Q: What is the target?

A: It is a DUF3592 domain-containing protein from Cytophagales, and the sequence here may be just one domain of it. All structures and outcomes that follow are model predictions, with no assay behind them.

Q: The target sequence is: MSKKEEKMKRFLNEGHLALLVGISAFTYFLYIGLNRESITSPKDLVEIEGAYEKHSFKDNTGFKNFTHEYYIWTDNHRNTFQIKADYLNIFNRKNFLSNINLGDKIKFTIPSKSVESLDSKKNIQVTSIEVEGNTYLDKNKVLEIERDIASSKDDYFIGAGFLIAGLFGYLRKRK

The starting design, a 79-residue minibinder, is: DEYEYNPNSQKQDLDFALRQARRSIREAAAGNPEKQKKGEREYQKIYKQAEKEFKENGGKAAGVIRNIRAAVPAVIASL

Here is the predicted structure of the unmutated complex.
Amino acid sequence: MSKKEEKMKRFLNEGHLALLVGISAFTYFLYIGLNRESITSPKDLVEIEGAYEKHSFKDNTGFKNFTHEYYIWTDNHRNTFQIKADYLNIFNRKNFLSNINLGDKIKFTIPSKSVESLDSKKNIQVTSIEVEGNTYLDKNKVLEIERDIASSKDDYFIGAGFLIAGLFGYLRKRK
Amino acid sequence: DEYEYNPNSQKQDLDFALRQARRSIREAAAGNPEKQKKGEREYQKIYKQAEKEFKENGGKAAGVIRNIRAAVPAVIASL
């Protein structure tokens, strides 16, 4: 057995694998939590206009039918505009579907950082929808939802759990 | 009008070209309900032919888009 292999076996036997796994998982969840998109102010949003062309609103897709795919297309922008699943409880779908007509002037707000993706092939998240003066997705309610999401500590709790488990696994083996 | 999202880049190019064609026809028929009806019927023919060509050529948009763009002036002239 090479010196390198013997050193690796001792490293693993001393509980370092548990610690490495715990630290790696913690780092991953910390990265996710710190890089979570933050849209907390009207200054983070930009208004754009289009003419309504079509939509596709599908519920109960994907894994165990929990996925929702809500898309809107306009005739003047290449992008697919998407209503995030978190906003569906405040999206006035029924009246939107009843009132929308081909060519209607539709106003969105989008995150300011999404402006660089405008007229690319990328999907753009919308944070408000107004058609002919009627509001179907309210910007202020979306901002409230985004503030609640940004304040969520779930990723940090999960990461802390992995770190604690890794630490206890390491300490147990050293004792 | 039901439309399933397709992430394929060629299909996205085709769909945008179709949306632009429909807009051009709709604008040319503006203010005349009979022309709007005819324009929409002619657009549906363009749409169906474009989808057929796209499937037959293995999902390549460029040639289909050229055909769509060539067809639009003829439709507008016929309104």
């Amino acid at each position: 057995m090479s010196k390198k292999e013997e050193k690796m076996k001792r490293f693993l036997n001393e509980g370092h694998l548990a610690l490495l796994v715990g630290i790696s998982a913690f780092t991953y969840f910390l990265y996710i939590g710190l890089n979570r998109e933050s849209i907390t102010s009207p200054k983070d949003l930009v208004e754009i206009e289009g003419a309504y062309e079509k939509h596709s609103f599908k519920d109960n897709t994907g894994f165990k039918n929990f996925t929702h795919e809500y898309y809107i297309w306009t005739d003047n922008h290449r992008n697919t505009f998407q209503i995030k699943a978190d906003y569906l409880n405040i999206f006035n779908r029924k009246n939107f579907l009843s009132n929308i007509n081909l060519g209607d002037k539709i106003k969105f707000t989008i995150p300011s950082k999404s402006v660089e993706s405008l007229d690319s092939k990328k999907n753009i998240q919308v944070t408000s929808i107004e058609v002919e003066g009627n509001t179907y997705l309210d910007k202020n309610k979306v901002l409230e939802i985004e503030r609640d999401i940004a304040s969520s500590k779930d990723d940090y709790f999960i990461g802390a759990g992995f770190l604690i488990a890794g630490l206890f696994g390491y300490l147990r083996k050293r004792k | 009008d039901e439309y399933e999202y397709n992430p394929n880049s060629q299909k996205q190019d085709l769909d945008f070209a179709l949306r632009q064609a429909r807009r051009s026809i709709r604008e040319a028929a503006a203010g005349n309900p009979e022309k709007q009806k005819k324009g929409e019927r002619e657009y549906q023919k363009i749409y169906k032919q474009a989808e057929k060509e796209f499937k037959e050529n293995g999902g390549k948009a460029a040639g289909v888009i050229r055909n769509i763009r060539a067809a639009v002036p003829a439709v507008i002239a016929s309104l």

Where is the site?

A: It spans the target's strand residues Glu53 to Lys58, Tyr71, Trp73 and Thr74, the loop from Asp75 to Thr80, and Leu102, Lys121 and Asn123 in other loops. The binder lays its first helix against it. This starting sequence is the working design until a mutant outranks it.

Q: What happens with Glu4 to Arg and Arg22 to Ile?

A: The mutant ranks far lower, and the model cannot place it reliably. Glu4, in the binder's N-terminal loop, has no stable partner in the starting design. Arg22, on the first helix, forms a salt bridge with target Glu53 and rests against Leu102. Isoleucine cannot pair with a carboxylate, a plausible cause, though either mutation could contribute.

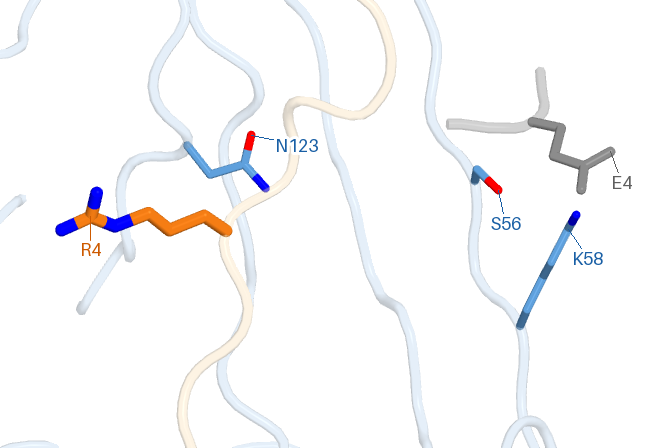
Glu4 to Arg, overlaid on the working design's pose near target Ser56, Lys58 and Asn123, with the old side chain gray, the new one orange and target residues blue. Dashes in these pictures mark polar contacts in a single prediction; the discussion ignores those that don't recur across predictions.

Q: And Phe16 to Tyr with Arg22 to Leu?

A: This is much less likely to bind, by the model, and no dependable pose emerges. Phe16, on the first helix, lies against target Asn76, His77 and Arg78. Tyrosine adds a hydroxyl there, while leucine removes the charge facing target Glu53. Their effects cannot be separated.

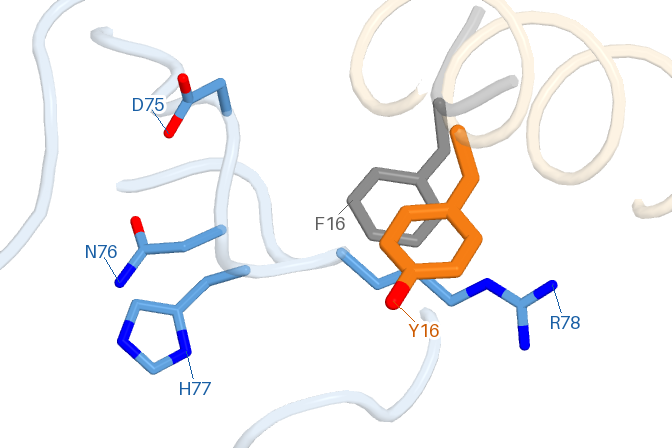
Phe16 to Tyr beside target Asp75, Asn76, His77 and Arg78.

Q: What about Ser9 to Pro and Gln12 to Met?

A: The modelled interaction gets stronger, and this becomes the working design. Ser9 and Gln12, early in the first helix, hydrogen-bond to target Lys121, the glutamine through that residue's backbone. Both replacements pack against the lysine instead. Its long hydrocarbon stem may suit nonpolar neighbors, and proline often fits the start of a helix. The gain comes despite binder Arg23 losing its salt bridge to target Asp75.

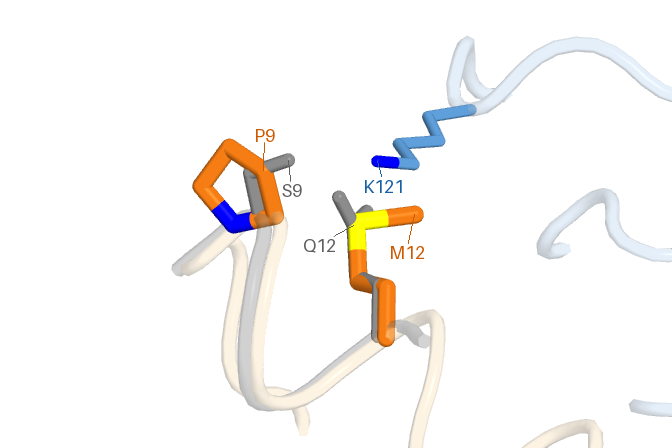
Gln12 to Met and Ser9 to Pro around target Lys121.

Q: How do Tyr3 to Ser and Tyr43 to Trp fare?

A: They are predicted to be strongly deleterious. Tyr3 leans on target Lys54 and hydrogen-bonds through its backbone to Ser56, whereas the serine only grazes target Tyr71 and Gln82. Binder Tyr5 also loses its hydrogen bond to target Asn123. Position 43, on the second helix, makes no lasting contact either way, so a displaced N-terminal loop may be responsible.

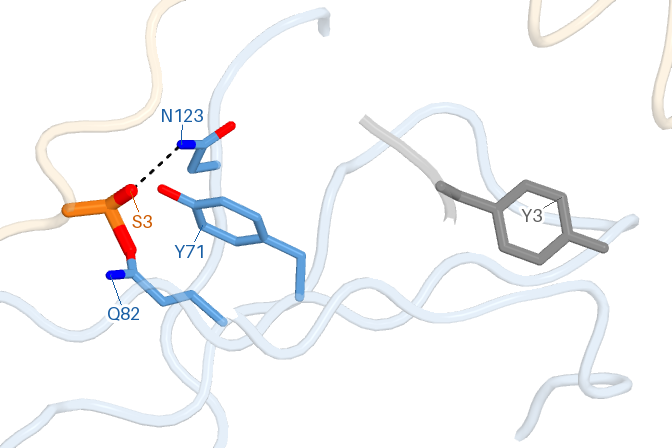
Tyr3 to Ser near target Tyr71, Gln82 and Asn123, with the old binder overlaid on the new pose.

Q: What comes of Tyr5 to Phe and Gln20 to Phe?

A: The mutant ranks much lower, with its placement uncertain. Tyr5 nestles against target Tyr71, Trp73 and Thr80 and hydrogen-bonds to Asn123. Phenylalanine keeps the ring but lacks the hydroxyl, which may matter. However, Gln20, a first-helix residue that skims target Asp75, also becomes bulky and nonpolar.

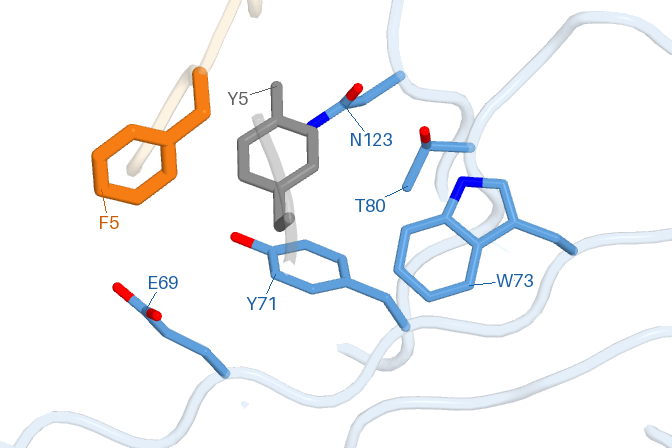
Tyr5 to Phe, overlaid on the working design's pose among target Tyr71, Trp73, Thr80 and Asn123.

Q: And Glu2 to Val with Tyr3 to Phe?

A: The modelled interaction gets much weaker, and the pose moves. Glu2 rests on target Lys58 and Tyr3 on Lys54, but neither replacement finds a stable partner. Binder Tyr5 leaves target Trp73 and Thr80, and now bonds to Asn123 through its backbone. Making the loop less polar may unseat it.

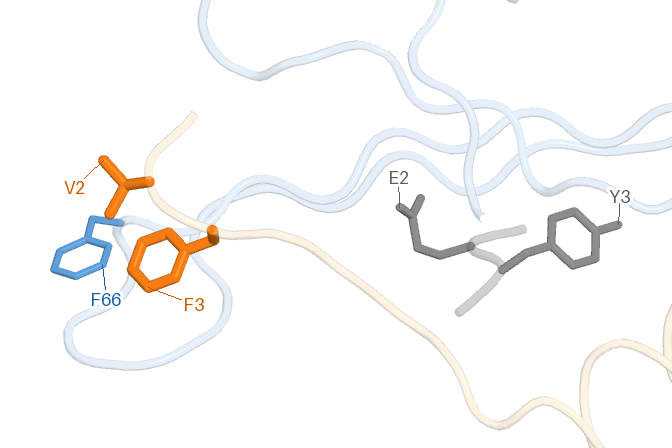
Tyr3 to Phe and Glu2 to Val with target Phe66, the old binder overlaid on the new pose.

Q: What do Tyr3 to Leu and Phe16 to Leu do?

A: By the model, they make binding far less likely, leaving no trustworthy pose. Aromatic rings disappear opposite target Lys54 and the Asn76 to Arg78 loop. Branched leucine may cover these surfaces less well than a flat ring, though neither position is tested alone.

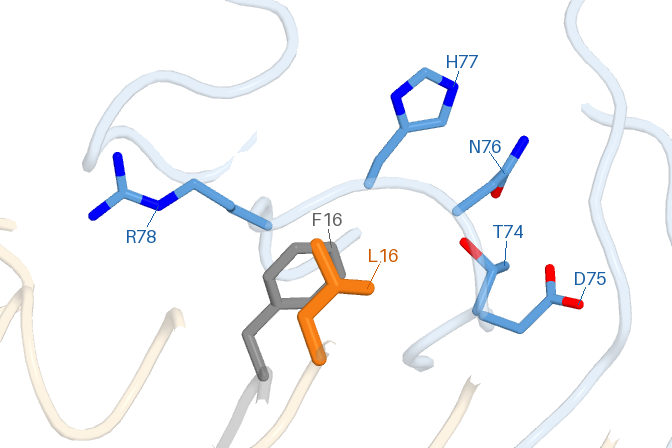
Phe16 to Leu beside the target segment from Thr74 to Arg78.

Q: How about Tyr3 to Met and Tyr5 to Glu?

A: This ranks far lower, and the model settles on no clear arrangement. The loop loses both tyrosines, which lie on target Lys54 and on the Tyr71 and Trp73 patch. A charged glutamate is probably a poor substitute against those rings.

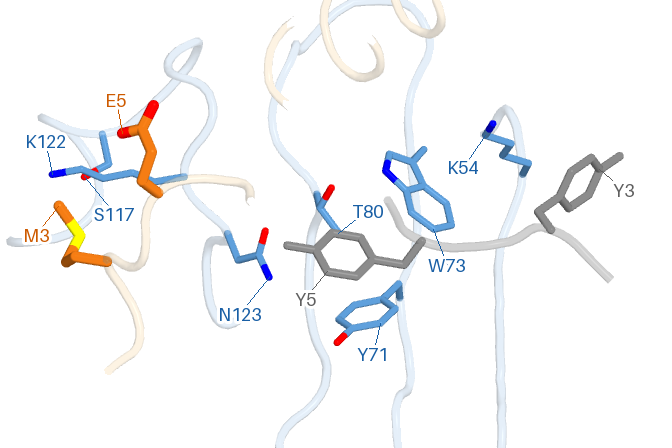
Tyr3 to Met and Tyr5 to Glu, overlaid on the working design's pose near target Lys54, Tyr71, Trp73 and Asn123.

Q: What follows from Pro7 to Asp and Pro9 to Asp?

A: The pair is predicted to be highly deleterious, with no reliable docking. Pro7, in the loop, has no lasting target contact, while Pro9 sits against target Lys121. Aspartate could in principle pair with that lysine, but removing both prolines may loosen the junction between loop and helix.

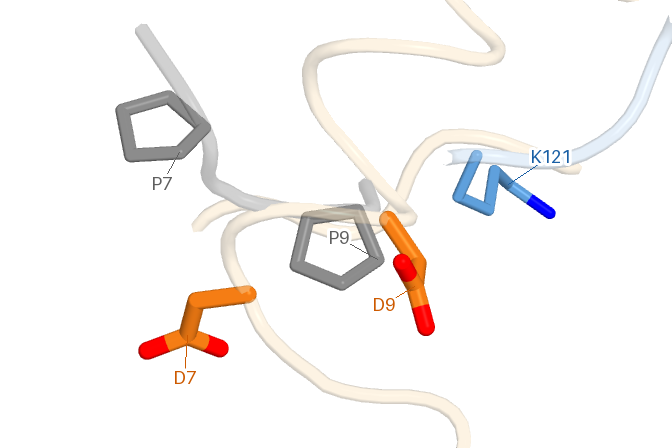
Pro9 to Asp and Pro7 to Asp near target Lys121.

Q: And Lys11 to Tyr with Phe16 to Trp?

A: The modelled interaction gets much stronger, and both mutations enter the working design. Trp16 keeps the phenylalanine's contacts with target Asn76, His77 and Arg78 and also reaches Asp75. Binder Arg19 no longer sits near the like charge of target Lys54. Position 11, on the first helix, has no stable partner before or after. The broader ring is the likelier explanation, but it is not isolated.

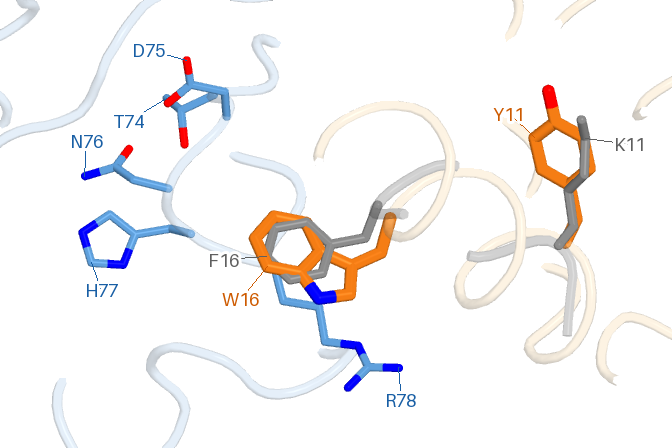
Phe16 to Trp and Lys11 to Tyr, with target residues Thr74 to Arg78.

Q: What happens with Tyr3 to Ser and Asn6 to Tyr?

A: The mutant is far less likely to bind, by the model. Position 3 lets go of target Lys54 and Ser56, and loop position 6 has no stable partner as either residue. Binder Tyr5 comes off target Tyr71, Trp73 and Thr80, suggesting that the loop peels away.

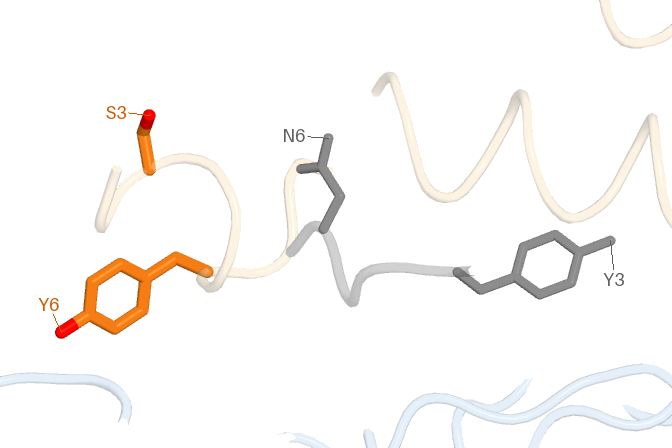
Tyr3 to Ser and Asn6 to Tyr, with the old binder overlaid on the new pose and no target residue close enough to draw.

Q: And Asn6 to Tyr with Glu51 to Met?

A: It ranks lower. Unlike the asparagine, Tyr6 settles against target Tyr71 and Trp73. But binder Tyr5 loses target Tyr71, and binder Tyr3 loses target Lys54 and Ser56, so the new ring seems to compete with its neighbors. Position 51, on the second helix, stays clear of the interface.

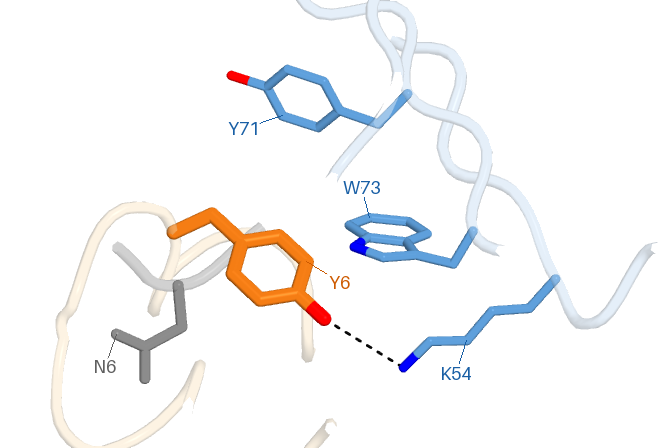
Asn6 to Tyr near target Lys54, Tyr71 and Trp73.

Q: What about Asn6 to Tyr with Gly59 to Lys?

A: The modelled interaction weakens sharply. Here Tyr6 only brushes target Asn123. Binder Tyr3 again loses target Lys54 and Ser56, and binder Tyr5 slips off target Thr80. Position 59 makes no stable contact, although replacing a loop glycine could strain the fold. Every mutant with Tyr6 disturbs the N-terminal loop, which casts suspicion on that ring.

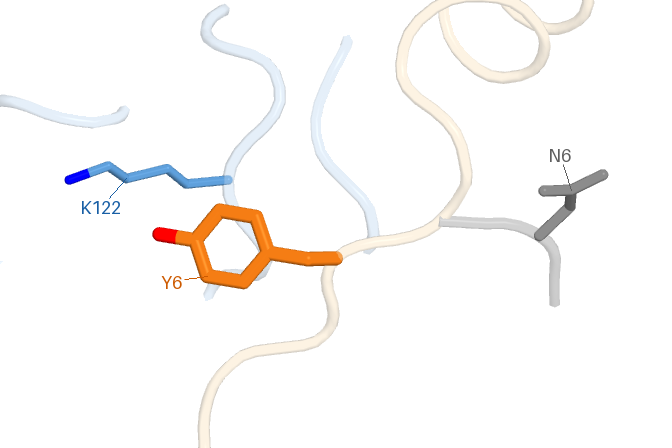
Asn6 to Tyr near target Lys122, with the old binder overlaid on the new pose.

Q: How do Glu4 to His and Glu40 to Leu fare?

A: They are predicted to be deleterious. In the present working design, Glu4 forms a salt bridge with target Lys58, while histidine merely packs against it. Glu40, on the second helix, grazes target Leu102, and leucine makes no lasting contact. The lost charge pair is a reasonable explanation.

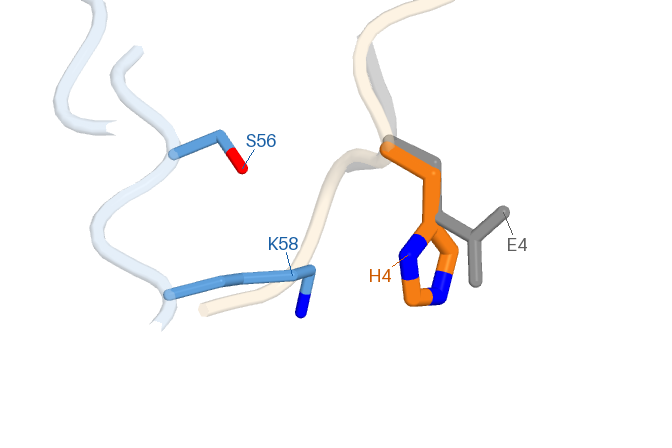
Glu4 to His beside target Ser56 and Lys58.

Q: What do Tyr3 to Ser and Tyr43 to Trp do in the present working design?

A: This time they are predicted to be roughly neutral, and they are not carried forward. Ser3 keeps both the packing on target Lys54 and the backbone hydrogen bond to Ser56, while position 43 remains unengaged. The same pair ranks far lower before Tyr11 and Trp16 arrive. Perhaps a better-seated helix makes the ring at position 3 dispensable.

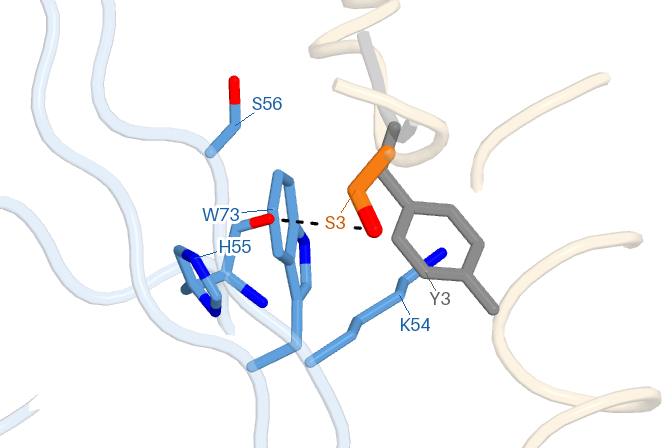
Tyr3 to Ser beside target Lys54, His55, Ser56 and Trp73.

Q: And Asp13 to Glu with Arg22 to Lys?

A: The mutant ranks far lower, although both charges are preserved. Asp13, on the first helix, forms salt bridges with target Arg78 and Lys121; glutamate keeps only Lys121. Lys22 still pairs with target Glu53 but leaves Leu102. Binder Arg19 moves near the like charge of target Lys54, and the N-terminal loop loses hydrogen bonds to target Ser56 and Asn123. Side-chain length and shape appear to matter alongside charge.

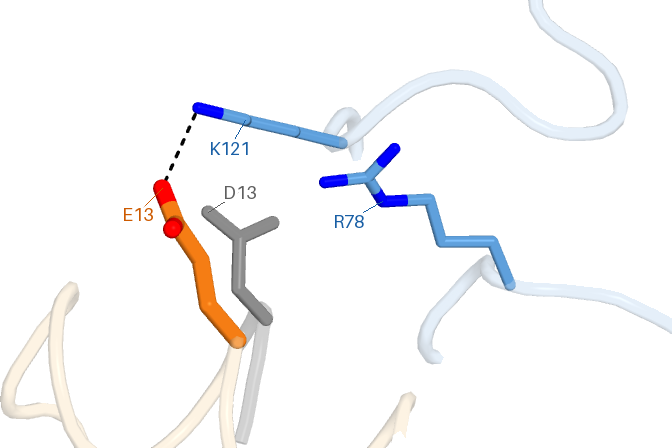
Asp13 to Glu beside target Arg78 and Lys121.

Q: What about Asp15 to Ser and Arg22 to Tyr?

A: By the model, binding becomes much less likely. Asp15, on the first helix, pairs with target Lys54, which serine hardly reaches. Tyr22 keeps target Leu102 but gives up the salt bridge to Glu53. Binder Arg19 picks up that glutamate, apparently without compensating, and binder Trp16 loses target Asp75 and Asn76.

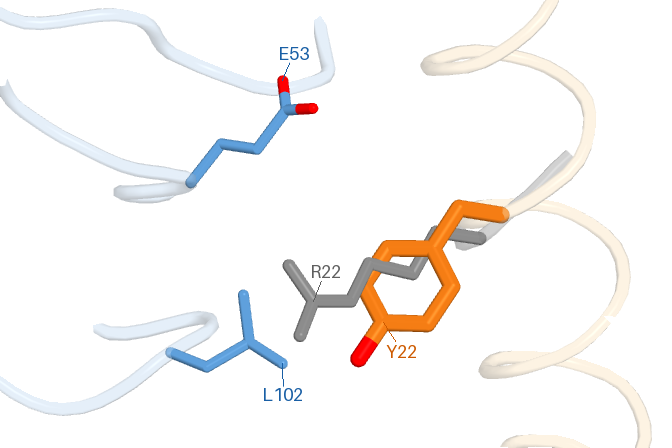
Arg22 to Tyr beside target Glu53 and Leu102.

Q: And Pro9 to Leu with Asp13 to Tyr?

A: The modelled interaction gets far weaker, and no pose is convincing. Pro9 now has only a glancing contact with target Lys121, but may shape the helix start. Tyrosine removes the negative charge between target Arg78 and Lys121, probably the more direct loss.

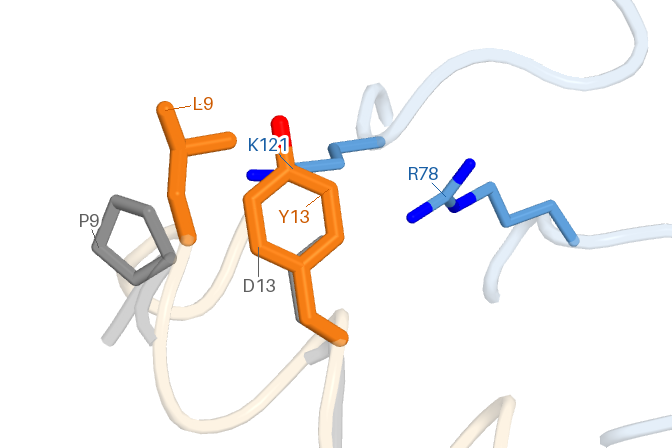
Asp13 to Tyr and Pro9 to Leu, overlaid on the working design's pose near target Arg78 and Lys121.

Q: Which design comes out best overall?

A: The one carrying Ser9 to Pro, Lys11 to Tyr, Gln12 to Met and Phe16 to Trp. It ranks far higher than the start, and its interface is predicted with confidence.

Its sequence is: DEYEYNPNPQYMDLDWALRQARRSIREAAAGNPEKQKKGEREYQKIYKQAEKEFKENGGKAAGVIRNIRAAVPAVIASL

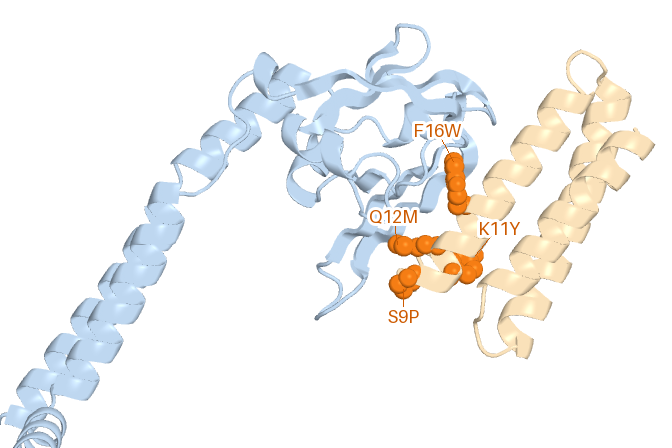
The final complex, with the target pale blue, the binder pale orange and side chains that differ from the start as orange spheres.

Q: What does this target want from a binder?

A: The predictions favor a helix with matched charges and a broad aromatic ring, bearing in mind that every mutation is tested in a pair. Binder Trp16 covers the target's Asp75 to Arg78 loop, and Met12 supplies nonpolar packing on target Lys121, with Pro9 nearby. Binder Asp13 pairs with target Arg78 and Lys121, and binder Asp15 with target Lys54. Arginines at 22 and 26 face target Glu53 and Leu102, and those at 23 and 26 meet Asp75. Binder Arg19 hydrogen-bonds to the backbone of target Thr74, His77 and Arg78. The arginines at 19, 23 and 26 are never varied, so their importance is inferred from contacts alone.

In the N-terminal loop, the predictions favor Tyr5 against target Tyr71, Trp73, Thr80 and Asn123, and an acid at position 4 for target Lys58. Position 3 bonds through its backbone to target Ser56 and tolerates serine only in some settings. The changes to avoid, by the model, are replacing Arg22 or Asp13, even with the same charge, stripping out the loop's tyrosines or the nearby prolines, and adding a bulky ring at position 6.